The target was a response regulatory domain-containing protein from Pentapetalae, and the sequence used may be a single domain of it.

Target sequence: MASAADQQQKFHVLAVDDSLIDRKLIERLVKAACSGDGVTVTVVDSGTKALRVVEEAEVNLIITDYSMPGMTGYDLLREIKGCSAFKHIPVVVVSSEDVPSRIRSCLSEGAEEFCLKPVRLADVKPHLLNAACKGRPATGLTPAVCGTV

Starting binder, a 124-residue nanobody (VHH): DVQLVESGGGLVHPGGSLRLSCAASGRTDDIVLMGWFRQAPGKDREFVAAIFRILGDTYYADSVQGRFTISRDNDKNSVYLQMNSLKPEDTAVYYCAARDRPSSSLEAEDFNYWGRGTQVTVSS

Predicted complex (target, then binder):
């Protein structure tokens, strides 16, 4: 049985960071930015686990740390953007370091944004509102209106 | 769209080996999962093996675990099924299948592209 109400899915955010503290912060910020009932947050501690989630569940936004052991946030970004099935997913890269070459590389590979840690609500909220409006015509609202205070 | 073409089927003695190939063409960059199903006469189509595109995680039906190996070549958009220690029970038409949506399900209903099948016959 399928109906319009049954097809309505929560917006799914995938947060990727090998730091427990940062994972918890991002999860808290995402839930604070969305009234809680409209968003699901999956947190993982590696790029490999993130790819597994992406292959096994629909993901609407990825927020990934840059510096992670093994598969970096840049490597994850390239995997996502190099696959036609997933390249539509916005990827926000976060980092403790302001390295211009890394910022340029991430943006040229299709990152939605590159943010410096500590991550703030203002860094997260616009991506949630814009992505929540993607593919669903807002009732008179545009992404800029949805994401602006 | 995606087209799947199987090859490598044939007749083999019990205990023998056979390697199936499936070549994908068209919008292959959309594929998340490729795999094999089989259908013996008078039976329902059953899952055999699958491989995810990015991580290469593999899954096998219990009946073939340890005897069959699925692998992929992304440059050729191809998936292979190495079938060792073949038994008469493995006799079936083998179908290549693919899916362009993320899901943890391995049910046939969740695969949206299918090949025409290749016959594998295991007999003396």

The site comprised the target's helical residues T48, L51, R52, V54, E55 and E56, and its loop residues Q9, A57, E58, C83, S84, A85 and F86. Numbering is sequential along each chain, not an antibody scheme. All structures and outcomes here were predicted by a model, not measured.

Each variant was built on, and compared with, the incumbent: the best design so far, initially the starting binder. Mutations were always in the binder, and target residues are marked as such.

## Variant 1: V32L, S103T

V32 in CDR1 lay against target E55 and F86, while S103 in CDR3 shared a backbone hydrogen bond with target E55. Were the binder to take on V32L and S103T, the predicted result would be a loss of binding. No reliable pose emerged. Both mutations added bulk, possibly more than the site allowed.

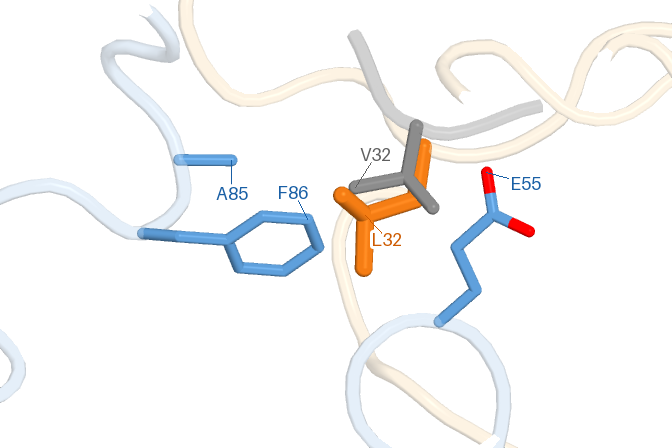
V32L beside target E55, A85 and F86, with the old side chain gray, the new one orange and target residues blue. The close-ups each come from a single predicted structure, whose polar contacts are dashed; the discussion ignores those that don't recur across predictions.

## Variant 2: D30N, R53K, L55E

D30 hydrogen-bonded to target S84. In CDR2, R53 met target E55 and C83, and L55 rested on target T48, L51 and R52. In the presence of D30N, R53K and L55E, predicted binding appeared diminished. The model could not place the binder confidently. A carboxylate may have been a poor substitute for leucine's hydrophobic packing.

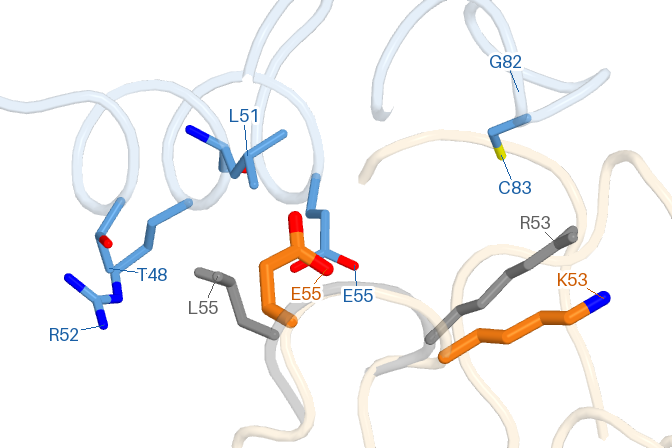
L55E and R53K, laid onto the incumbent's pose, near target L51, R52, E55 and C83.

## Variant 3: I54V, Y59L, P102A

I54 nestled among target L51, E55, C83 and F86, Y59 grazed target E56, and P102 covered target E55 through E58. Assuming the binder acquired I54V, Y59L and P102A, the complex was expected to be less stable. Its pose was uncertain, but every replacement was smaller, suggesting lost packing.

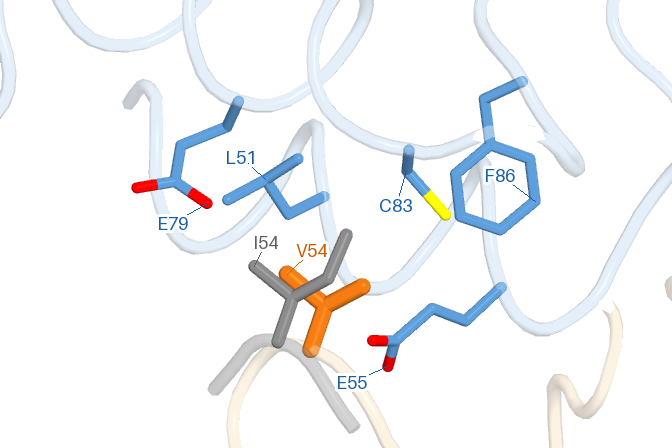
I54V with target L51, E55, C83 and F86.

## Variant 4: F52R, I54L

F52 lay against target E55 and E56, and I54 against target L51, E55, C83 and F86. Evaluated with F52R and I54L, the binder was predicted to bind far more strongly, and it became the incumbent.

Binder R52 hydrogen-bonded to the backbone of target E55, and L54 kept isoleucine's partners. D29 engaged target S84 and A85, while D30 lost its hydrogen bond and V32 and L55 shed some packing. Arginine plausibly suited this acidic stretch better than phenylalanine, though leucine's shape may also have helped.

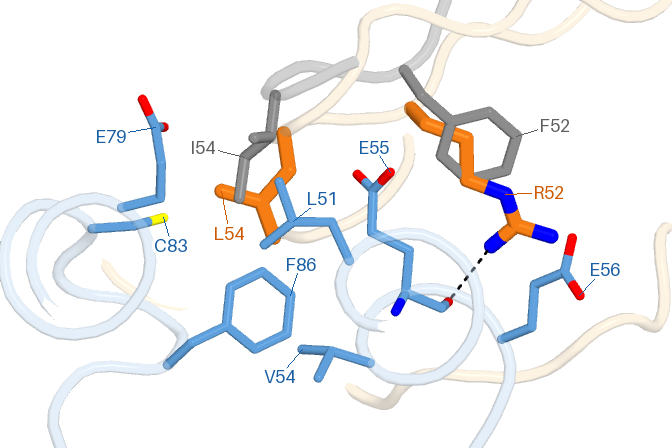
F52R and I54L with target L51, E55, E56, C83 and F86.

## Variant 5: V32I, L55D, Y59H

V32 touched target F86, L55 packed against target L51 and R52, and Y59 skimmed target E56. For the variant with V32I, L55D and Y59H, predicted binding strength shrank sharply. No dependable pose was found. An acid had again replaced L55, a plausible but unisolated cause.

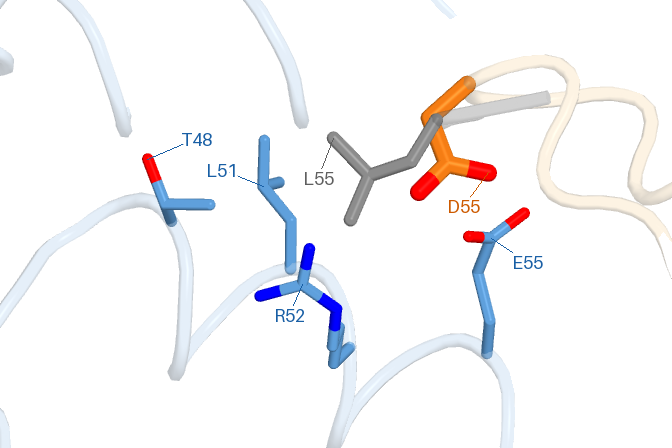
L55D, laid onto the incumbent's pose, near target T48, L51, R52 and E55.

## Variant 6: I31S, D57N, R101G

I31 brushed target A85. D57 formed a salt bridge with target R52, despite the like charge of target E55 nearby, and R101 formed one with target E58. Were the binder to take on I31S, D57N and R101G, a large loss of binding would be expected. The pose was unresolved, but removing the charges behind those bridges was a likely reason.

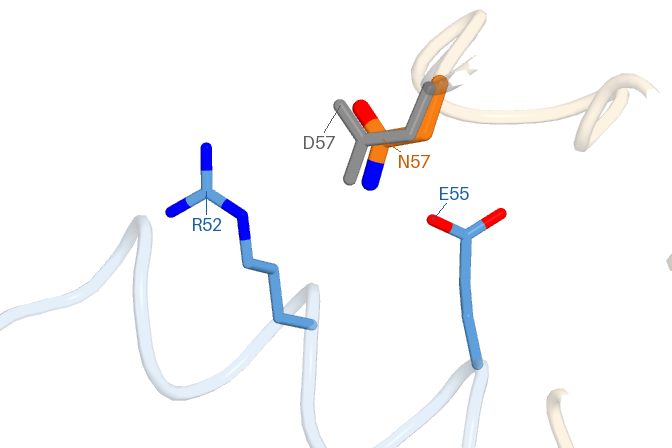
D57N, laid onto the incumbent's pose, near target R52 and E55.

## Variant 7: D29S, L33A, L106F

D29 packed against target S84 and made backbone hydrogen bonds to it and to target A85. L33 and L106 had no lasting target contact. In the presence of D29S, L33A and L106F, modelled binding appeared enhanced, making this the incumbent.

S29 kept the hydrogen bonds, A33 and F106 stayed out of contact, and D57 no longer crowded target E55. Less charge repulsion may have helped, but the contacts offered no clear explanation.

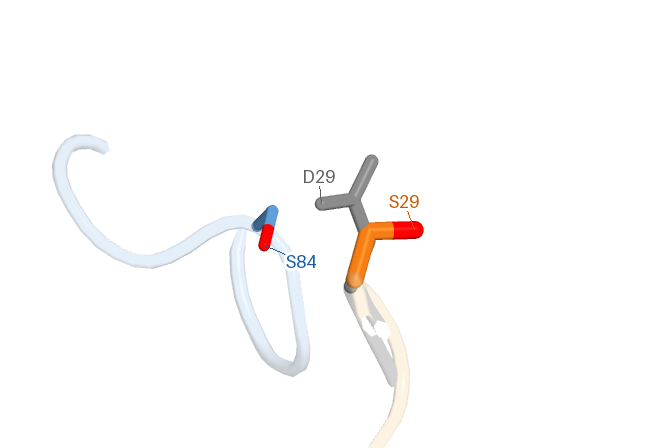
D29S beside target S84.

## Variant 8: I31V, V32H, S104H

I31 grazed target A85, V32 leaned on target F86, and S104 shared a backbone hydrogen bond with target E56. Assuming the binder acquired I31V, V32H and S104H, the complex was predicted to be much less stable.

V31 and H32 kept the same partners, and H104 packed against and hydrogen-bonded to target E56. However, R101 lost its bridge to target E58, perhaps because the histidines shifted the loops.

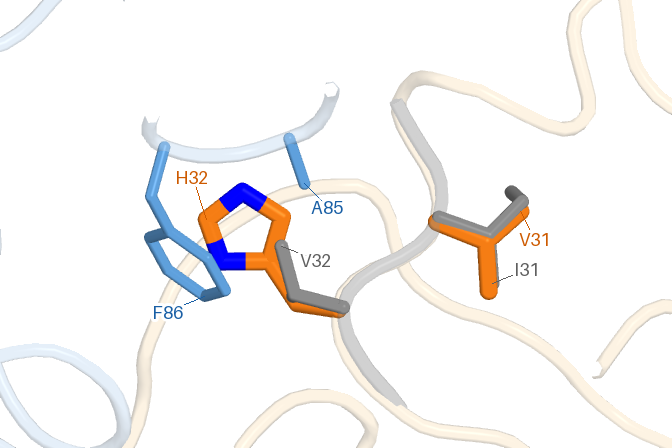
V32H and I31V beside target A85 and F86.

## Variant 9: S29G, D30Y, A108V

S29 made backbone hydrogen bonds to target S84 and A85, D30 only skirted those residues, and A108 had no consistent contact. Evaluated with S29G, D30Y and A108V, the binder was predicted to bind more strongly and took over as incumbent.

G29 kept the bond to target A85, and Y30 packed against target S84, although both G29 and R53 ceased bonding to that serine. V108 remained out of contact. Binder R52 gained a salt bridge with target E56, and L55 regained target T48, suggesting that CDR2 was better seated.

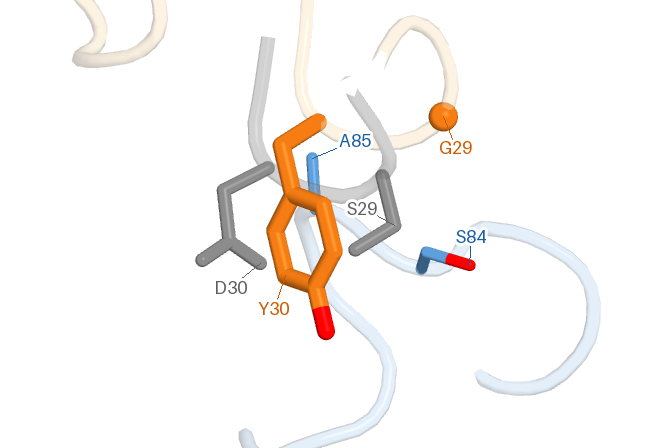
S29G and D30Y beside target S84 and A85.

## Variant 10: L55D, S103T

L55 covered target T48, L51 and R52, and both it and S103 made backbone hydrogen bonds to target E55. For the variant with L55D and S103T, computed binding strength fell steeply.

T103 kept its bond, whereas D55 lost leucine's contacts and put a negative charge near target E55. Repulsion and lost packing were the likeliest causes.

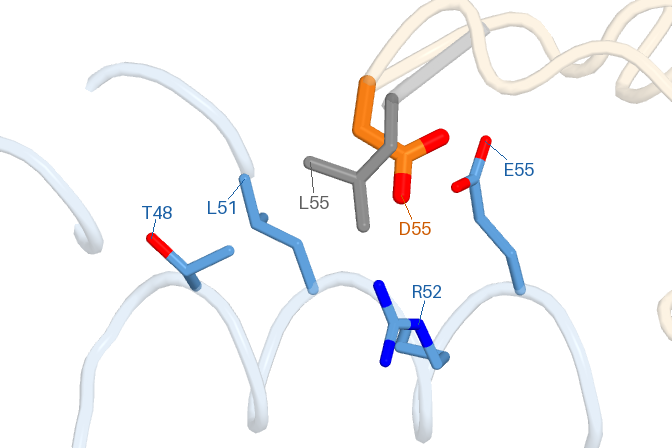
L55D with target T48, L51, R52 and E55.

## Variant 11: Y30M, D57Y

Y30 rested on target S84, and D57 paired with target R52. Were the binder to take on Y30M and D57Y, the predicted result would be weaker binding.

M30 packed against target A85 instead, and Y57 only grazed target T48 and R52. Binder R52 also lost its bridge to target E56, so poorer charge pairing probably contributed.

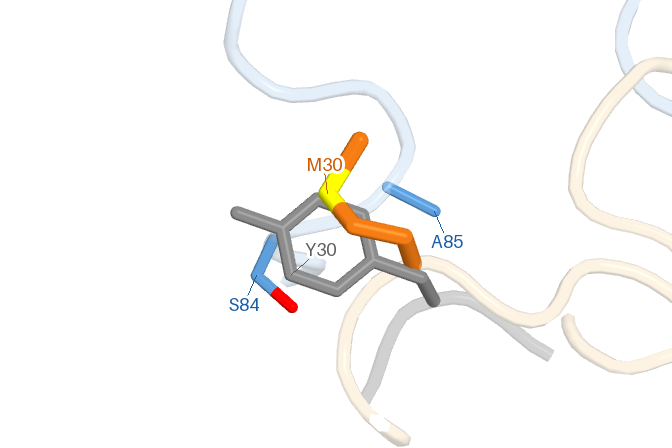
Y30M beside target S84 and A85.

## Variant 12: L55I, P102S, S104F

L55 lay on target T48, L51 and R52, P102 spanned target E55 through E58, and S104 bonded to the backbone of target E56. In the presence of L55I, P102S and S104F, predicted binding appeared greatly diminished.

I55 kept the packing but lost its backbone bond to target E55. S102 bonded to the backbone of target V54 but covered less surface, and F104 added packing on target E56. The salt bridges of binder R52 and R101 disappeared, probably outweighing these additions.

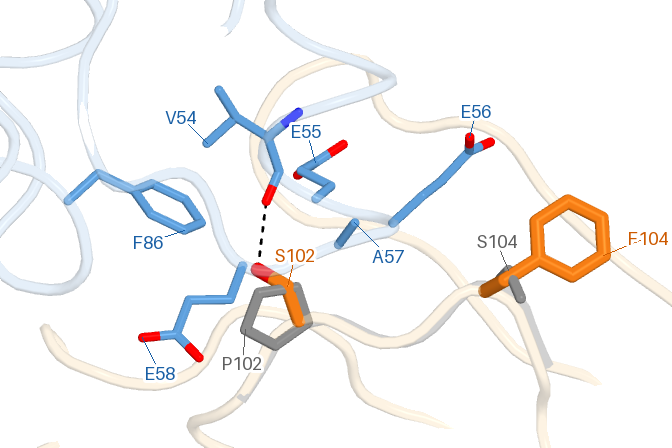
P102S and S104F with target V54 through E58.

## Variant 13: G29L, D57E, P102K

G29 bonded to the backbone of target A85, D57 paired with target R52, and P102 lay along target E55 through E58. Assuming the binder acquired G29L, D57E and P102K, the complex was expected to be far less stable.

L29 lost the backbone bond, while E57 kept the bridge. K102 paired with target E58, but R101 no longer did, and binder R52 lost its hydrogen bond to target E55. Lysine seemed to displace an existing interaction rather than add one.

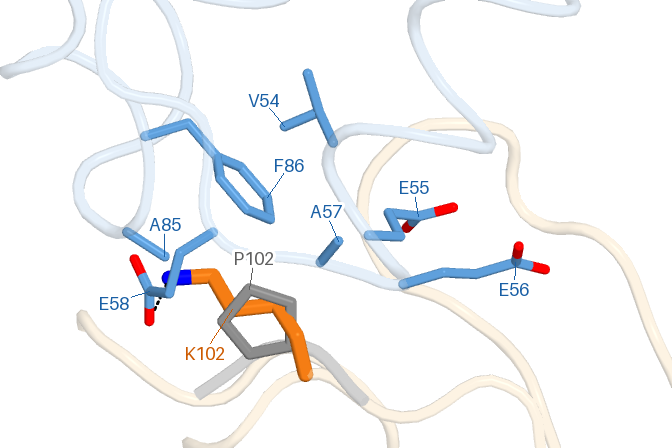
P102K with target E55 through E58 and F86.

## Variant 14: R52Y, R99K, P102H

Binder R52 engaged target E55 and E56, R99 brushed target E55, and P102 covered target E55 through E58. Evaluated with R52Y, R99K and P102H, the binder was predicted to bind far more weakly. No credible pose resulted. Losing arginine's charge or proline's rigidity could have been responsible.

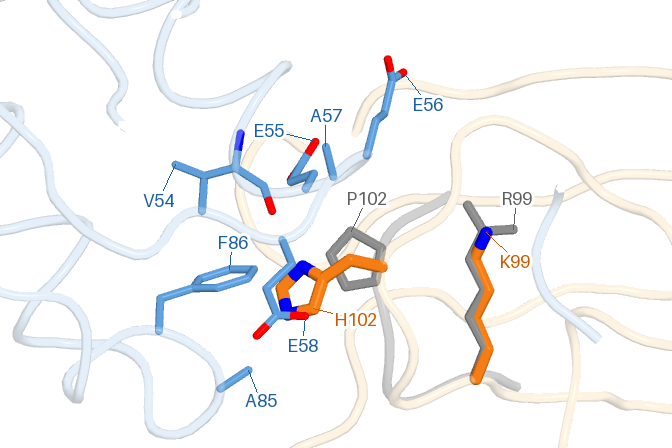
P102H and R99K near target E55 through E58.

## Variant 15: Y30Q, R52V

Y30 packed against target S84, and binder R52 supplied a hydrogen bond to target E55 and a salt bridge to target E56. For the variant with Y30Q and R52V, predicted binding strength shrank.

Q30 scarcely reached target S84 and A85, and V52 offered only packing against target E55. Extra packing from L54 and S104 apparently could not compensate.

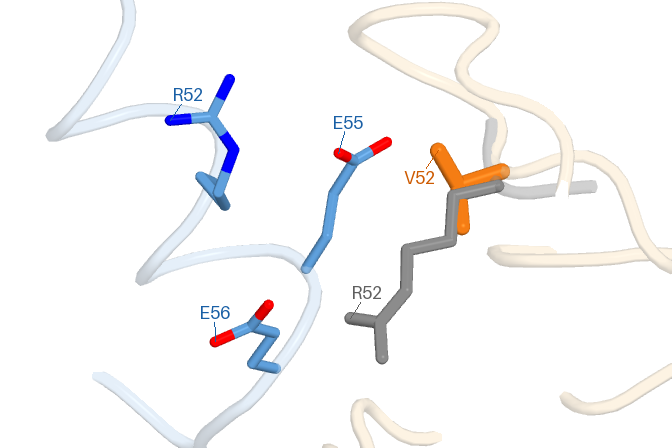
R52V with target R52, E55 and E56.

## Variant 16: P102K, S104G

P102 sat on target E55 through E58, and S104 bonded to the backbone of target E56. Were the binder to take on P102K and S104G, the predicted loss of binding would be large.

K102 again took target E58 from R101, G104 lost its bond, and binder R52 and S103 lost theirs to target E55. Removing proline and adding glycine may have loosened CDR3.

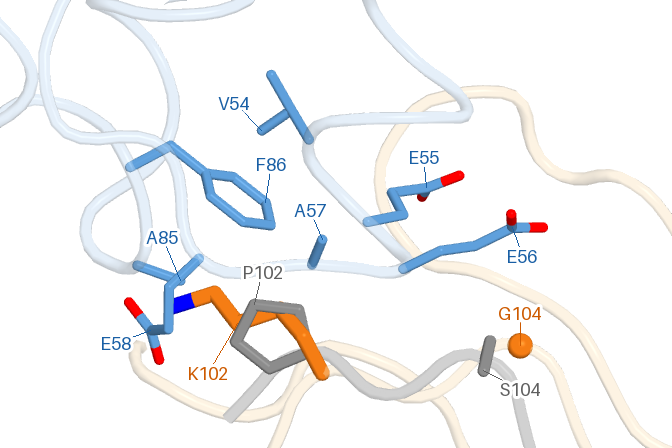
P102K and S104G with target E55 through E58.

## Variant 17: Y30L, R52H, L55I

Y30 touched target S84, binder R52 bonded to target E55 and E56, and L55 covered target T48, L51 and R52. In the presence of Y30L, R52H and L55I, modelled binding appeared much weaker.

L30 merely skimmed target A85, H52 packed without arginine's polar bonds, and I55 again lacked the backbone bond to target E55. A new hydrogen bond from Y59 to target E56 seemed insufficient to offset these losses.

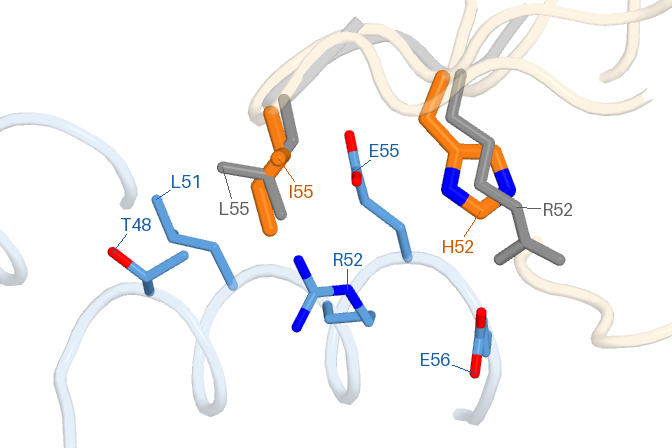
L55I and R52H with target T48, L51, R52, E55 and E56.

## Variant 18: Y30I, L54F, L55W

Y30 lay on target S84, L54 on target L51, E55, C83 and F86, and L55 on target T48, L51 and R52. Assuming the binder acquired Y30I, L54F and L55W, the complex was predicted to be much less stable.

I30 hardly made contact. F54 moved from target L51 toward A85, while W55 reached into leucine 54's former surroundings and hydrogen-bonded to target E79. Binder R52 lost its bridge, and R53 left target C83. The bulky rings probably pushed CDR2 out of position.

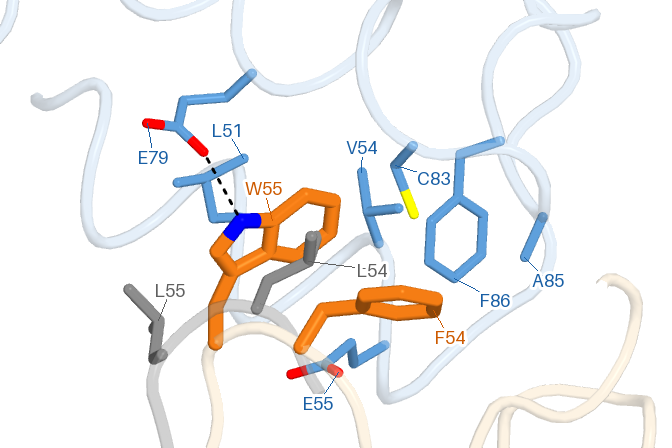
L55W and L54F with target L51, E55, E79, C83 and F86.

## What the predictions favored

Variant 9 was the best design overall, with a confidently modelled interface and far stronger predicted binding than the start. It carried D29G, D30Y, L33A, F52R, I54L, L106F and A108V.

Final sequence: DVQLVESGGGLVHPGGSLRLSCAASGRTGYIVAMGWFRQAPGKDREFVAAIRRLLGDTYYADSVQGRFTISRDNDKNSVYLQMNSLKPEDTAVYYCAARDRPSSSFEVEDFNYWGRGTQVTVSS

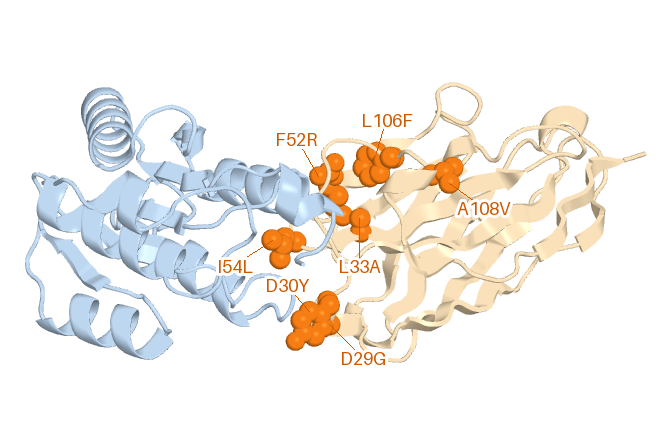
The final complex, target pale blue and binder pale orange, with side chains that differ from the start as orange spheres.

No mutation was tested alone, so individual preferences remain inferences. The predictions favored a CDR2 with L54 against target L51, C83 and F86, and L55 against target T48, L51 and R52. Around these, they favored complementary charges: binder R52 with target E56, D57 with target R52, and R101 with target E58. Target E55 was the hub, hydrogen-bonded by binder residues 52 through 55 and S103.

In CDR3, the favored design kept rigid P102 and small S103 and S104 along the acidic stretch. In CDR1, G29, Y30 and compact V32 met target A85, S84 and F86, respectively. The predictions argued against acids or isoleucine at binder position 55, paired aromatics at 54 and 55, replacing binder R52 or P102, and new contacts gained at the expense of existing salt bridges and backbone hydrogen bonds.